Editing an antibody Fv against a YlxR domain-containing protein

The target is a YlxR domain-containing protein from Microbacteriaceae.

Target sequence: MVPVRTCVACRERAARTELLRVVVHEDRLVVDDRAVLPGRGAWVHPTVHCLDRAVTRGFLLRALRVSGKPDISPLENRLKKLMDN

Starting Fv, with heavy (H:) and light (L:) chains each numbered sequentially: VH: EVQLVESGGGLVQPGGSLRLSCAASGFTFSSYYMNWVRQAPGKGLEWVGEINRKKYGSTTHYAESVKGRFTISRDDSKNSLYLQMNSLKTEDTAVYYCARNDGYITDSGWFEPEDSPWGQGTTVTVSS VL: DIVMTQTPLSLSVTPGQPASISCKSSQSFEDDNGISYLNWVLQKPGQSPQRLIYEASNRDSGVPDRFSGSGSGTDFTLKISRVEAEDVGVYYCMQESSKNTFGQGTKLEIK

A model of the two together, with the target as the first chain:
């Protein structure tokens, strides 16, 4: 049985294998593709719509309980890659 | 002083088309998601759709009630938001508001909360 | 689409008395941490809507503490502990997800 998670952007539940895990690691918002990094995670569909809303509407910040402004370059790079495809 | 001014409303027959405009001033228009929201006579607010910034491809999303009939676009060089309405129905009769998202995206890509100003609205009446 | 249902649709309150507005959703939109992205928005006569409450229970900056939000799952409530004349207008609940959905609105009037 595959664990189910809720996408922070669209609020739909999906198998965790269909979602990206985002964590704060060394003051950066990183995509934890192997789901191996420690700490609180947030889950989001690997689509332009969901990633963009998750960042720009502050859903990731709120889900991860972040009090500062970690570097979001890793997420921005992932979003740009999706938009180029 | 943020201003949003809608225009292009009017009387149109069912099945017709109409294009609404929203002129923005007093803020950096290109940095914001923009929304269309409507209010039918004597009814509540209904979200129509949104458009992302040009930087992220100006992707759009729509309420199911208008999907396939309405198209949101933007022209950042003119600080303008548009709503193209096709195949209009009597149910589309409403005041249409443009609204700025409730925050902006910093140069580092992070969301900063702000007030969400709305325009004064433009009236669309769909009747035979 | 998620349907948001408000009750009552109209409310007439004596100044200084409490008011309570209910909002029910057709399905839960909680995240895995139990957070519902439920807003309460006030549209005063002739004015643009303004957000009062976000995440079901958090007041926006500058919103008086007589406004409070509560609820989870599919049931949410906005309470005004002591209604004032400036509180008149139409109150909407609104959920945020892949699409946004407003309730029908609740008109608050002074008796």
């Amino acid at each position: 049985m595959v664990p189910v998670r809720t996408c922070v952007a669209c609020r739909e539940r999906a198998a965790r294998t269909e979602l990206l895990r985002v964590v704060v690691h060394e003051d950066r918002l990183v995509v934890d593709d192997r789901a191996v990094l420690p700490g609180r995670g947030a889950w989001v569909h690997p689509t332009v719509h969901c990633l963009d809303r998750a960042v720009t509407r502050g859903f990731l910040l709120r889900a991860l309980r972040v009090s500062g402004k970690p570097d979001i370059s890793p997420l921005e790079n992932r979003l740009k890659k999706l938009m180029d495809n | 002083e943020v201003q949003l001014v809608e225009s292009g409303g009017g009387l149109v027959q069912p099945g017709g088309s109409l294009r609404l405009s929203c002129a923005a001033s007093g803020f950096t228009f290109s940095s914001y998601y923009m929304n269309w929201v409507r209010q039918a006579p004597g009814k509540g607010l209904e979200w129509v759709g949104e458009i992302n910034r040009k930087k992220y491809g100006s992707t759009t999303h729509y309420a199911e009630s208008v999907k396939g009939r309405f198209t949101i676009s933007r022209d950042d060089s003119k600080n303008s938001l548009y709503l193209q309405m096709n195949s209009l129905k009597t149910e589309d009769t409403a005041v249409y508001y443009c609204a700025r998202n409730d925050g902006y995206i910093t140069d580092s890509g992070w969301f900063e909360p702000e007030d969400s100003p709305w325009g004064q609205g433009t009236t669309v009446t769909v009747s035979s | 689409d998620i349907v948001m249902t408000q009750t009552p649709l109209s409310l007439s309150v004596t100044p200084g008395q409490p008011a309570s507005i209910s909002c029910k959703s057709s399905q839960s939109f909680e995240d895995d941490n139990g957070i519902s992205y439920l807003n309460w928005v006030l549209q005063k006569p002739g004015q643009s809507p303004q957000r009062l409450i976000y995440e079901a229970s958090n007041r926006d900056s500058g919103v008086p503490d007589r406004f409070s939000g509560s609820g989870s799952g599919t049931d949410f409530t906005l309470k005004i502990s002591r209604v004032e004349a400036e509180d008149v207008g139409v109150y909407y609940c609104m959920q945020e997800s892949s699409k946004n959905t407003f309730g029908q609105g609740t008109k608050l009037e002074i008796k």

Every structure and every effect on binding described here is computed, not measured in an experiment.

1. The first candidate is L:D32L, in CDR-L1. L:Asp32 lies against Arg5 and Thr6 of the target (whose residues carry no prefix), hydrogen-bonds to the side chain and backbone of Thr6, and forms a salt bridge with Arg13. The calculation disfavors the edit, so the starting design remains the baseline. The model cannot place this variant reliably, but leucine has neither the charge nor the oxygens those bonds require, which probably explains the loss.

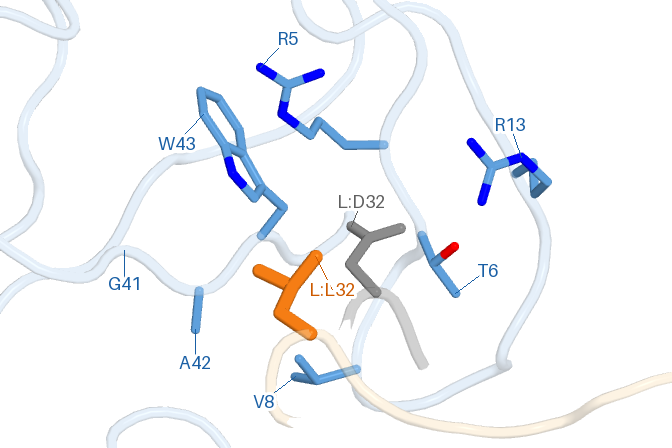
L:D32L overlaid on the earlier pose, with the old side chain gray, the new one orange, and target residues including Arg5, Thr6 and Arg13 blue. Here and below, any dashes link polar atoms that lie close in one sampled model; the text goes by what most predictions agree on, which may be fewer bonds.

2. L:S97R changes a CDR-L3 serine that rests on Arg11 and hydrogen-bonds through its backbone to the target's Arg53. The predicted effect is negative, and the serine stays. With no dependable pose, there are no new contacts to read. A long, positive side chain plausibly meets both crowding and repulsion beside Arg11.

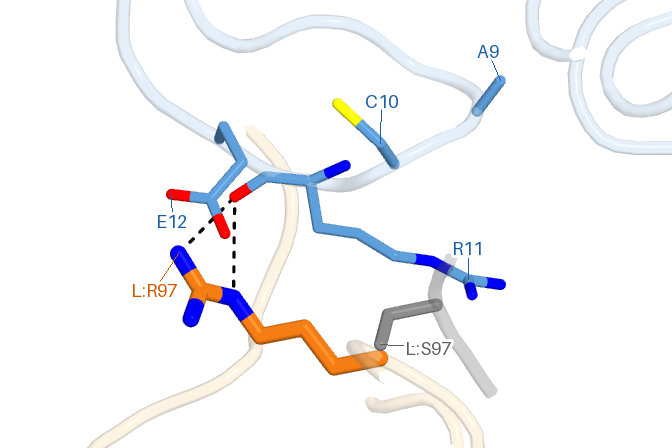
L:S97R beside the target's Ala9, Cys10, Arg11 and Glu12.

3. Back in CDR-L1, L:N33S replaces an asparagine that hydrogen-bonds to Arg40 and the backbone of Ala63. By the model, this candidate is more likely to bind, and it becomes the baseline. Serine gives up Arg40 but keeps the Ala63 bond, sits against that residue, and bonds to Arg65 through its own backbone. The shorter side chain may let the loop settle closer to the target.

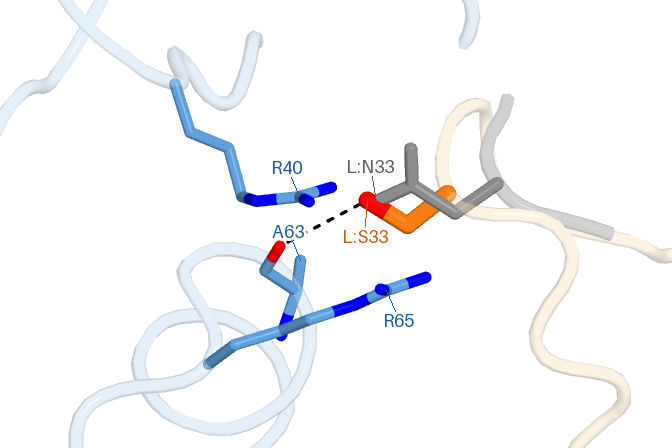
L:N33S with the target's Arg40, Ala63 and Arg65.

4. H:R53L removes a CDR-H2 arginine that forms a salt bridge with Asp52. The edit is favored by the calculation and is carried forward. Leucine lies against Thr56, and neighboring H:Asn52 now touches and hydrogen-bonds to that threonine too, while H:Tyr56 loses Met83 and H:Phe111 loses Thr56. A compact nonpolar contact on this helix seems to be worth more than the salt bridge, perhaps because charged groups must shed water to pair.

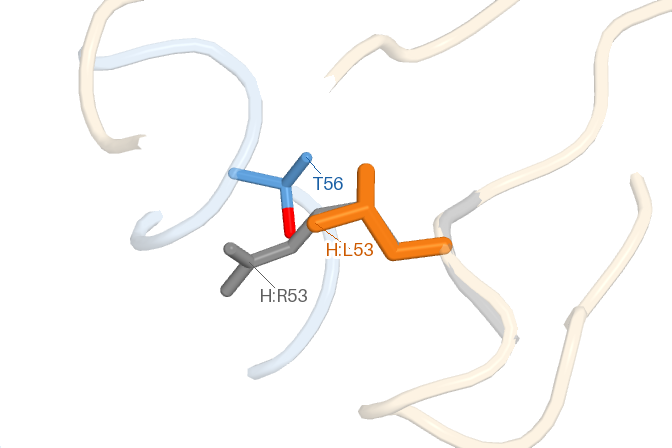
H:R53L at the target's Thr56, with the old binder overlaid on the new pose.

5. In CDR-H3, H:W110Y swaps out a tryptophan that contacts Leu61 and Gly68. The model makes this candidate less likely to bind, and it is dropped. Tyrosine touches Leu61, Lys69, Pro70 and Ile72 and bonds to the Pro70 backbone, while H:Ile105 loses Ile72. That loss may matter in this baseline, but the contacts offer no clear explanation.

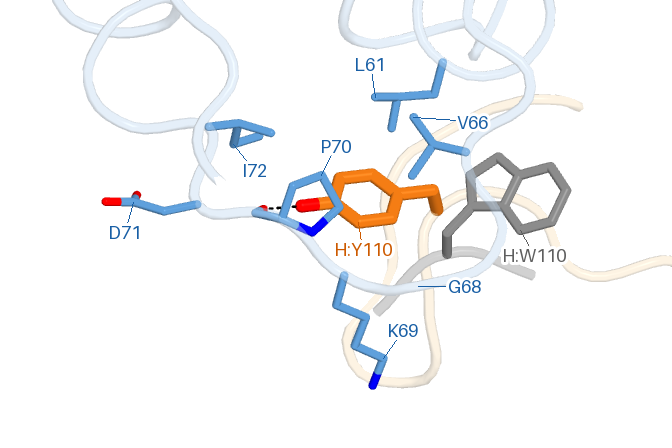
H:W110Y among target residues including Leu61, Gly68, Lys69, Pro70 and Ile72.

6. H:P113L alters a CDR-H3 proline with no lasting target contact. Its predicted effect is negative, so the baseline holds. Leucine only grazes Arg62, and H:Phe111 regains Thr56. Neither change accounts for the result, although removing proline's backbone constraint could affect the shape of the loop.

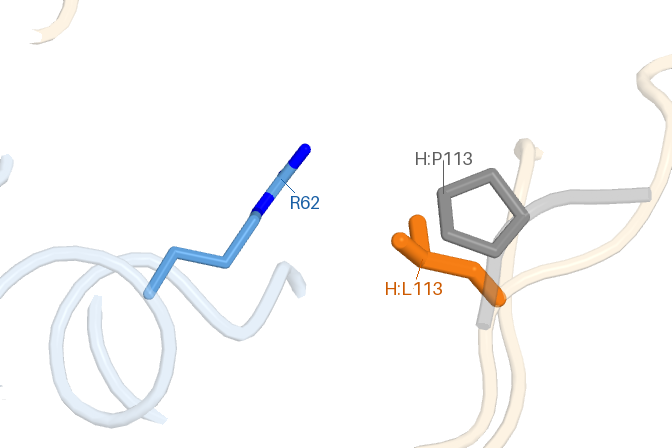
H:P113L near the target's Arg62, with the old binder overlaid on the new pose.

7. H:N52G strips the side chain from a CDR-H2 residue that touches and hydrogen-bonds to both Asp52 and Thr56. The predicted effect is positive, and the edit joins the baseline. Glycine hardly reaches Asp52, but H:Tyr33 in CDR-H1 now presses against that aspartate and hydrogen-bonds to it and to the backbone of the target's Arg53. Meanwhile H:Ile105 loses Ile72, and the bonds from L:Phe29 to Arg11 and L:Asn100 to Arg53 disappear. The likely benefit is room for the tyrosine to sit better on the helix.

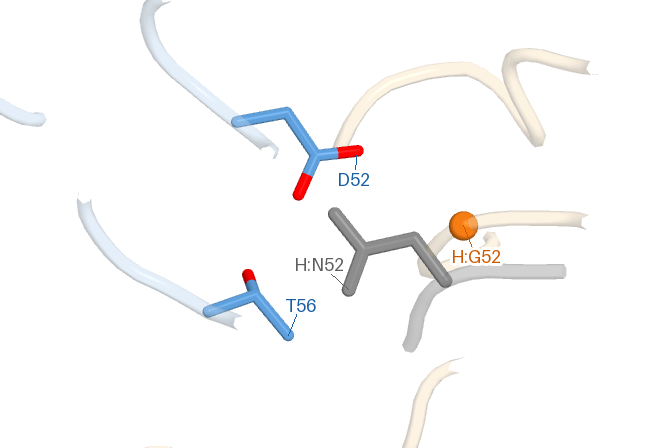
H:N52G with the target's Asp52 and Thr56.

8. L:D31Y puts an aromatic ring in CDR-L1, where aspartate only brushes Thr6, Val8, Arg11 and Ala63. This candidate is disfavored by the calculation and set aside. Tyrosine makes firmer contact with Thr6 and Val8, but L:Ser33 loses its bond to the Ala63 backbone. The ring may gain its packing by pushing the rest of the loop out of place.

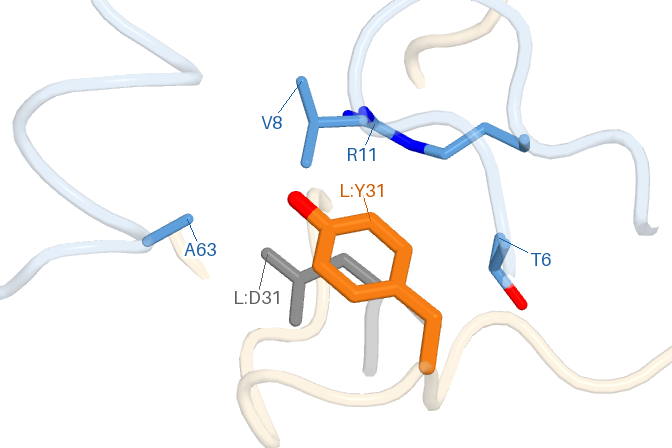
L:D31Y with the target's Thr6, Val8, Arg11 and Ala63.

9. H:W110Y returns on the baseline that includes H:Gly52, where the tryptophan rests on Leu61 and Lys69. The predicted effect is neutral, and tryptophan is retained. Tyrosine lies along Lys69 and Pro70 and bonds to the backbone of each, which may offset leaving Leu61. The contrast with candidate 5 suggests that an edit's effect depends on the design around it.

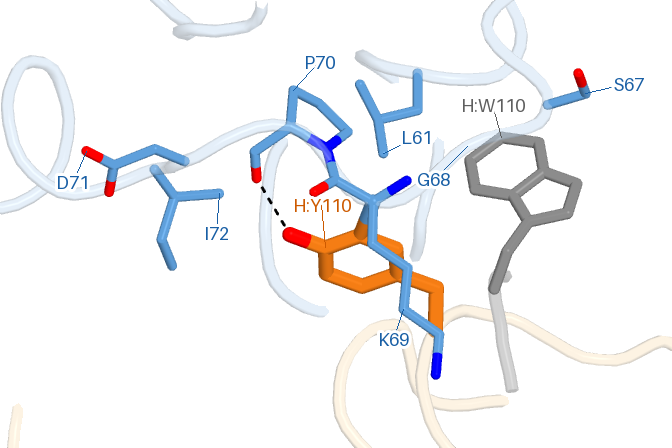
H:W110Y with the target's Leu61 and the stretch from Ser67 to Ile72.

10. H:P113L is also repeated, with the proline still making no consistent contact. This time the calculation is indifferent, and the baseline is unchanged. Leucine finds no stable partner either. Elsewhere, H:Asp102 gains a salt bridge with Arg57 and L:Tyr37 meets Arg62, without a net predicted benefit.

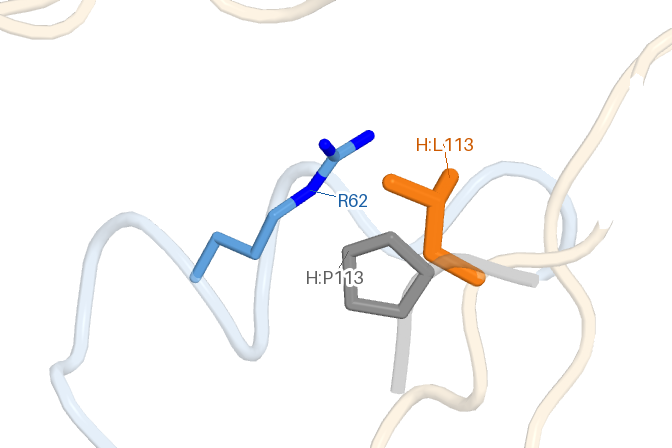
H:P113L and the target's Arg62.

11. H:W110K replaces the ring lying on Leu61 and Lys69 with a flexible, charged side chain. By the model, binding is about as likely as before, and the edit is not kept. Lysine holds no lasting contact, while H:Asp102 gains a salt bridge and a backbone hydrogen bond to Arg57. Those bonds may compensate, or the tryptophan may contribute less here than its size suggests.

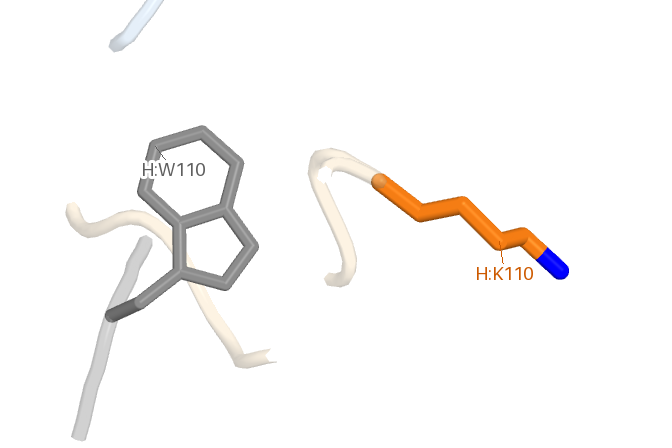
H:W110K with the old binder overlaid on the new pose and no target residue near enough to draw.

12. Next door, H:G109D adds an acidic side chain where glycine just skims Lys69. The prediction hardly moves, so glycine stays. Aspartate does not engage the target, although the H:Asp102 backbone again bonds to Arg57. The new charge probably faces solvent instead of pairing with the lysine.

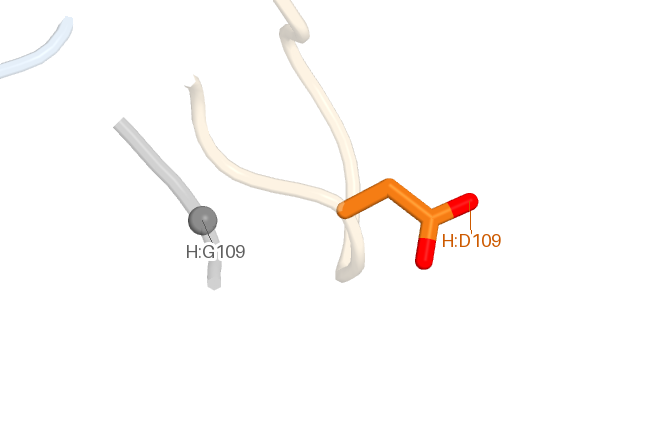
H:G109D with the old binder overlaid on the new pose and no target residue within drawing range.

13. H:K55R exchanges one positive residue for another at a CDR-H2 salt bridge with Glu76. The calculation favors neither version, and lysine remains. Arginine forms the same bridge, and the backbone bond from H:Asp102 to Arg57 appears as well. Either side chain seems able to supply the charge and reach for this pairing.

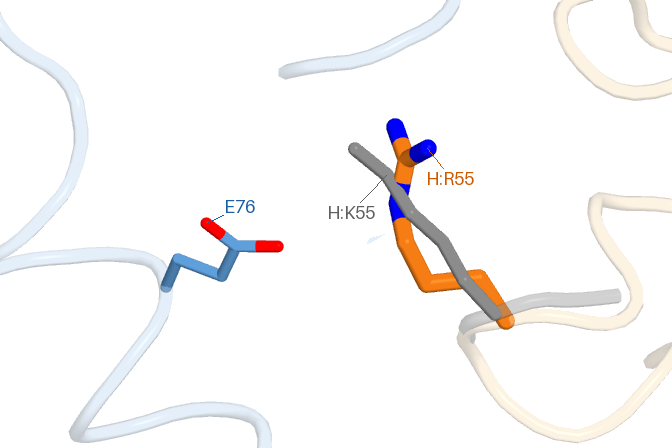
H:K55R opposite the target's Glu76.

14. H:L53Y enlarges the leucine that has rested on Thr56 since candidate 4. The result is less likely to bind, by the model, so leucine is kept. Tyrosine still contacts Thr56, and H:Tyr56 and H:Ile105 now touch it too. No lost contact explains the decline, but a rigid ring may crowd a spot that leucine fits comfortably.

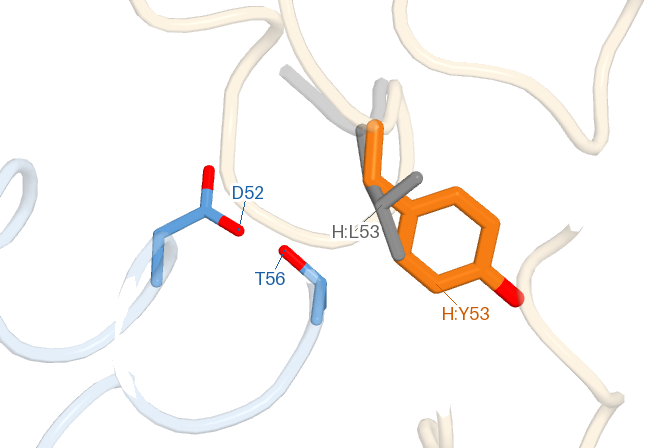
H:L53Y with the target's Asp52 and Thr56.

15. H:Y56R replaces a CDR-H2 tyrosine that lies against Asp52, Glu76, Leu79 and Met83 and hydrogen-bonds to Glu76. Predicted binding is essentially unchanged, as is the baseline. Arginine keeps contact with Leu79 and Met83 and forms salt bridges with both Asp52 and Glu76, but H:Lys55 loses its own bridge. The two positive neighbors appear to compete for Glu76, which could cancel any gain.

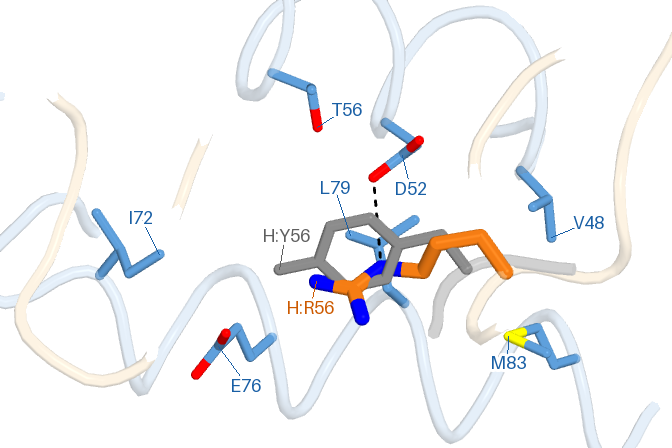
H:Y56R among target residues including Asp52, Glu76, Leu79 and Met83.

16. H:Y104M changes a CDR-H3 tyrosine that contacts Thr56 and Leu61. The calculation shows no real preference, and tyrosine stays. With methionine, that packing gives way to a hydrogen bond between its backbone and that of Thr56. The trade looks roughly even, suggesting that the ring is not essential.

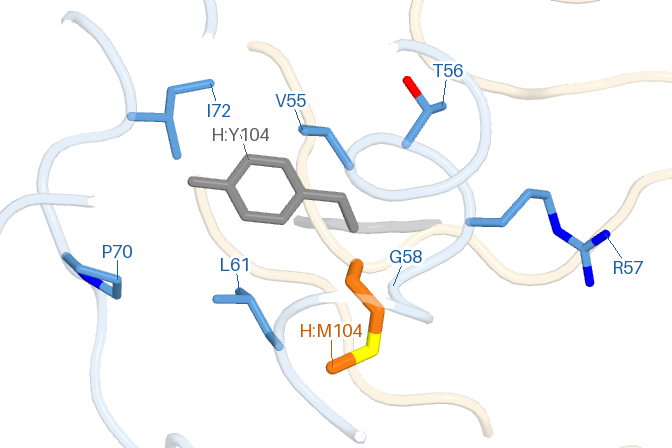
H:Y104M with target residues including Thr56, Arg57 and Leu61.

17. H:P113E places a negative charge at the proline that lacks a regular target partner. The predicted effect is negligible, and the edit is left behind. Glutamate makes no lasting contact, though H:Asp102 picks up its salt bridge with Arg57. Even against an arginine-rich surface, an acid presumably helps little unless it is positioned to pair.

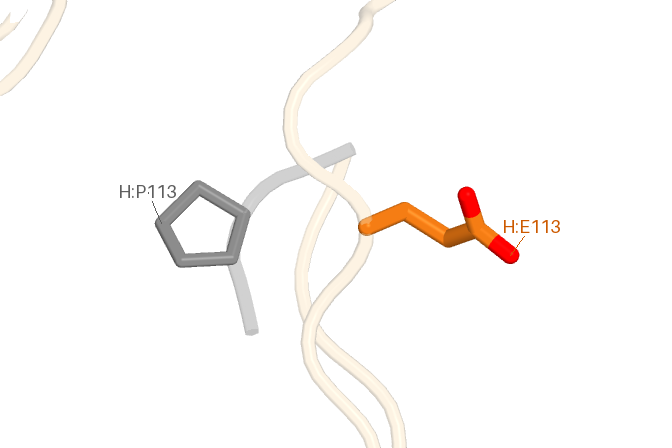
H:P113E with the old binder overlaid on the new pose and no target residue close enough to show.

18. In CDR-L3, L:S98W replaces a serine that sits against Cys10 and shares a backbone-to-backbone hydrogen bond with it. The calculation disfavors this candidate, and the baseline stands. Tryptophan touches Cys10, Arg11 and Arg53 but lacks the backbone bond. L:Asp32 also loses its hydrogen bonds to Thr6, and H:His61 its bond to His49. The bulky ring probably shifts the fit enough to disturb polar contacts on both chains.

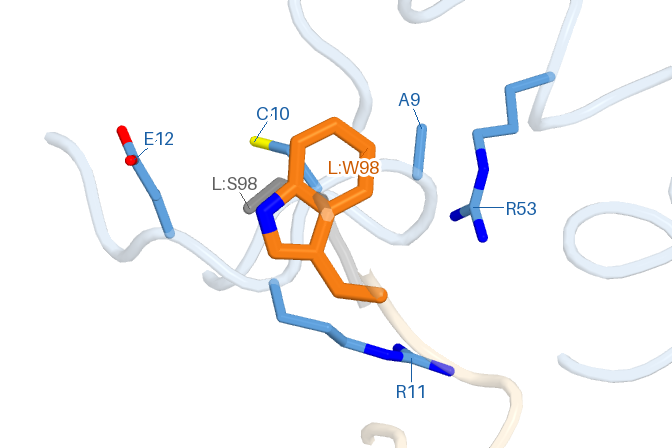
L:S98W with target residues including Cys10, Arg11 and Arg53.

The best design overall is candidate 7, which carries L:N33S + H:R53L + H:N52G. By the model it is far more likely to bind than the starting Fv, and its interface is predicted with confidence.

Final sequence: VH: EVQLVESGGGLVQPGGSLRLSCAASGFTFSSYYMNWVRQAPGKGLEWVGEIGLKKYGSTTHYAESVKGRFTISRDDSKNSLYLQMNSLKTEDTAVYYCARNDGYITDSGWFEPEDSPWGQGTTVTVSS VL: DIVMTQTPLSLSVTPGQPASISCKSSQSFEDDSGISYLNWVLQKPGQSPQRLIYEASNRDSGVPDRFSGSGSGTDFTLKISRVEAEDVGVYYCMQESSKNTFGQGTKLEIK

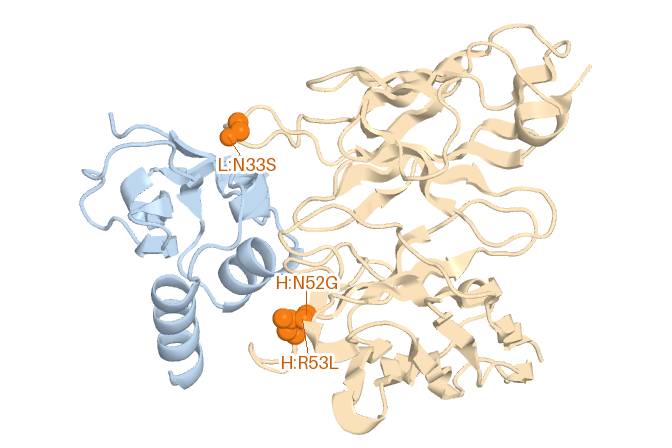
The final complex, with the target pale blue, the binder pale orange, and the changes from L:N33S + H:R53L + H:N52G as orange spheres.

The predictions favor a binder that meets this target's arginines with well-placed acids: L:Asp32 at Arg13, L:Glu55 at Arg62, L:Glu96 at Arg57 and H:Glu50 at Arg53. Of these, only L:Asp32 is tested by an edit, and its combination of charge and hydrogen bonds to Thr6 looks worth preserving. Nearby, the model prefers small polar side chains, with serine at L:33, L:97 and L:98 and aspartate at L:31.

On the helix bearing Asp52 and Thr56, the calculation favors a medium-sized nonpolar residue at H:53 and glycine at H:52, apparently leaving room for H:Tyr33. Toward Glu76, it accepts lysine or arginine at H:55 and tyrosine or arginine at H:56. CDR-H3 supplies aromatic contacts around Leu61, but none of the edits at H:104, H:109, H:110 or H:113 improves predicted binding.

The changes to avoid, by these predictions, are leucine in place of L:Asp32, arginine at L:97 beside the target's Arg11, and large rings at L:31, L:98 or H:53. Each of those rings brings added packing yet lowers predicted binding, so a close fit that leaves neighboring residues well seated appears to count for more than extra bulk.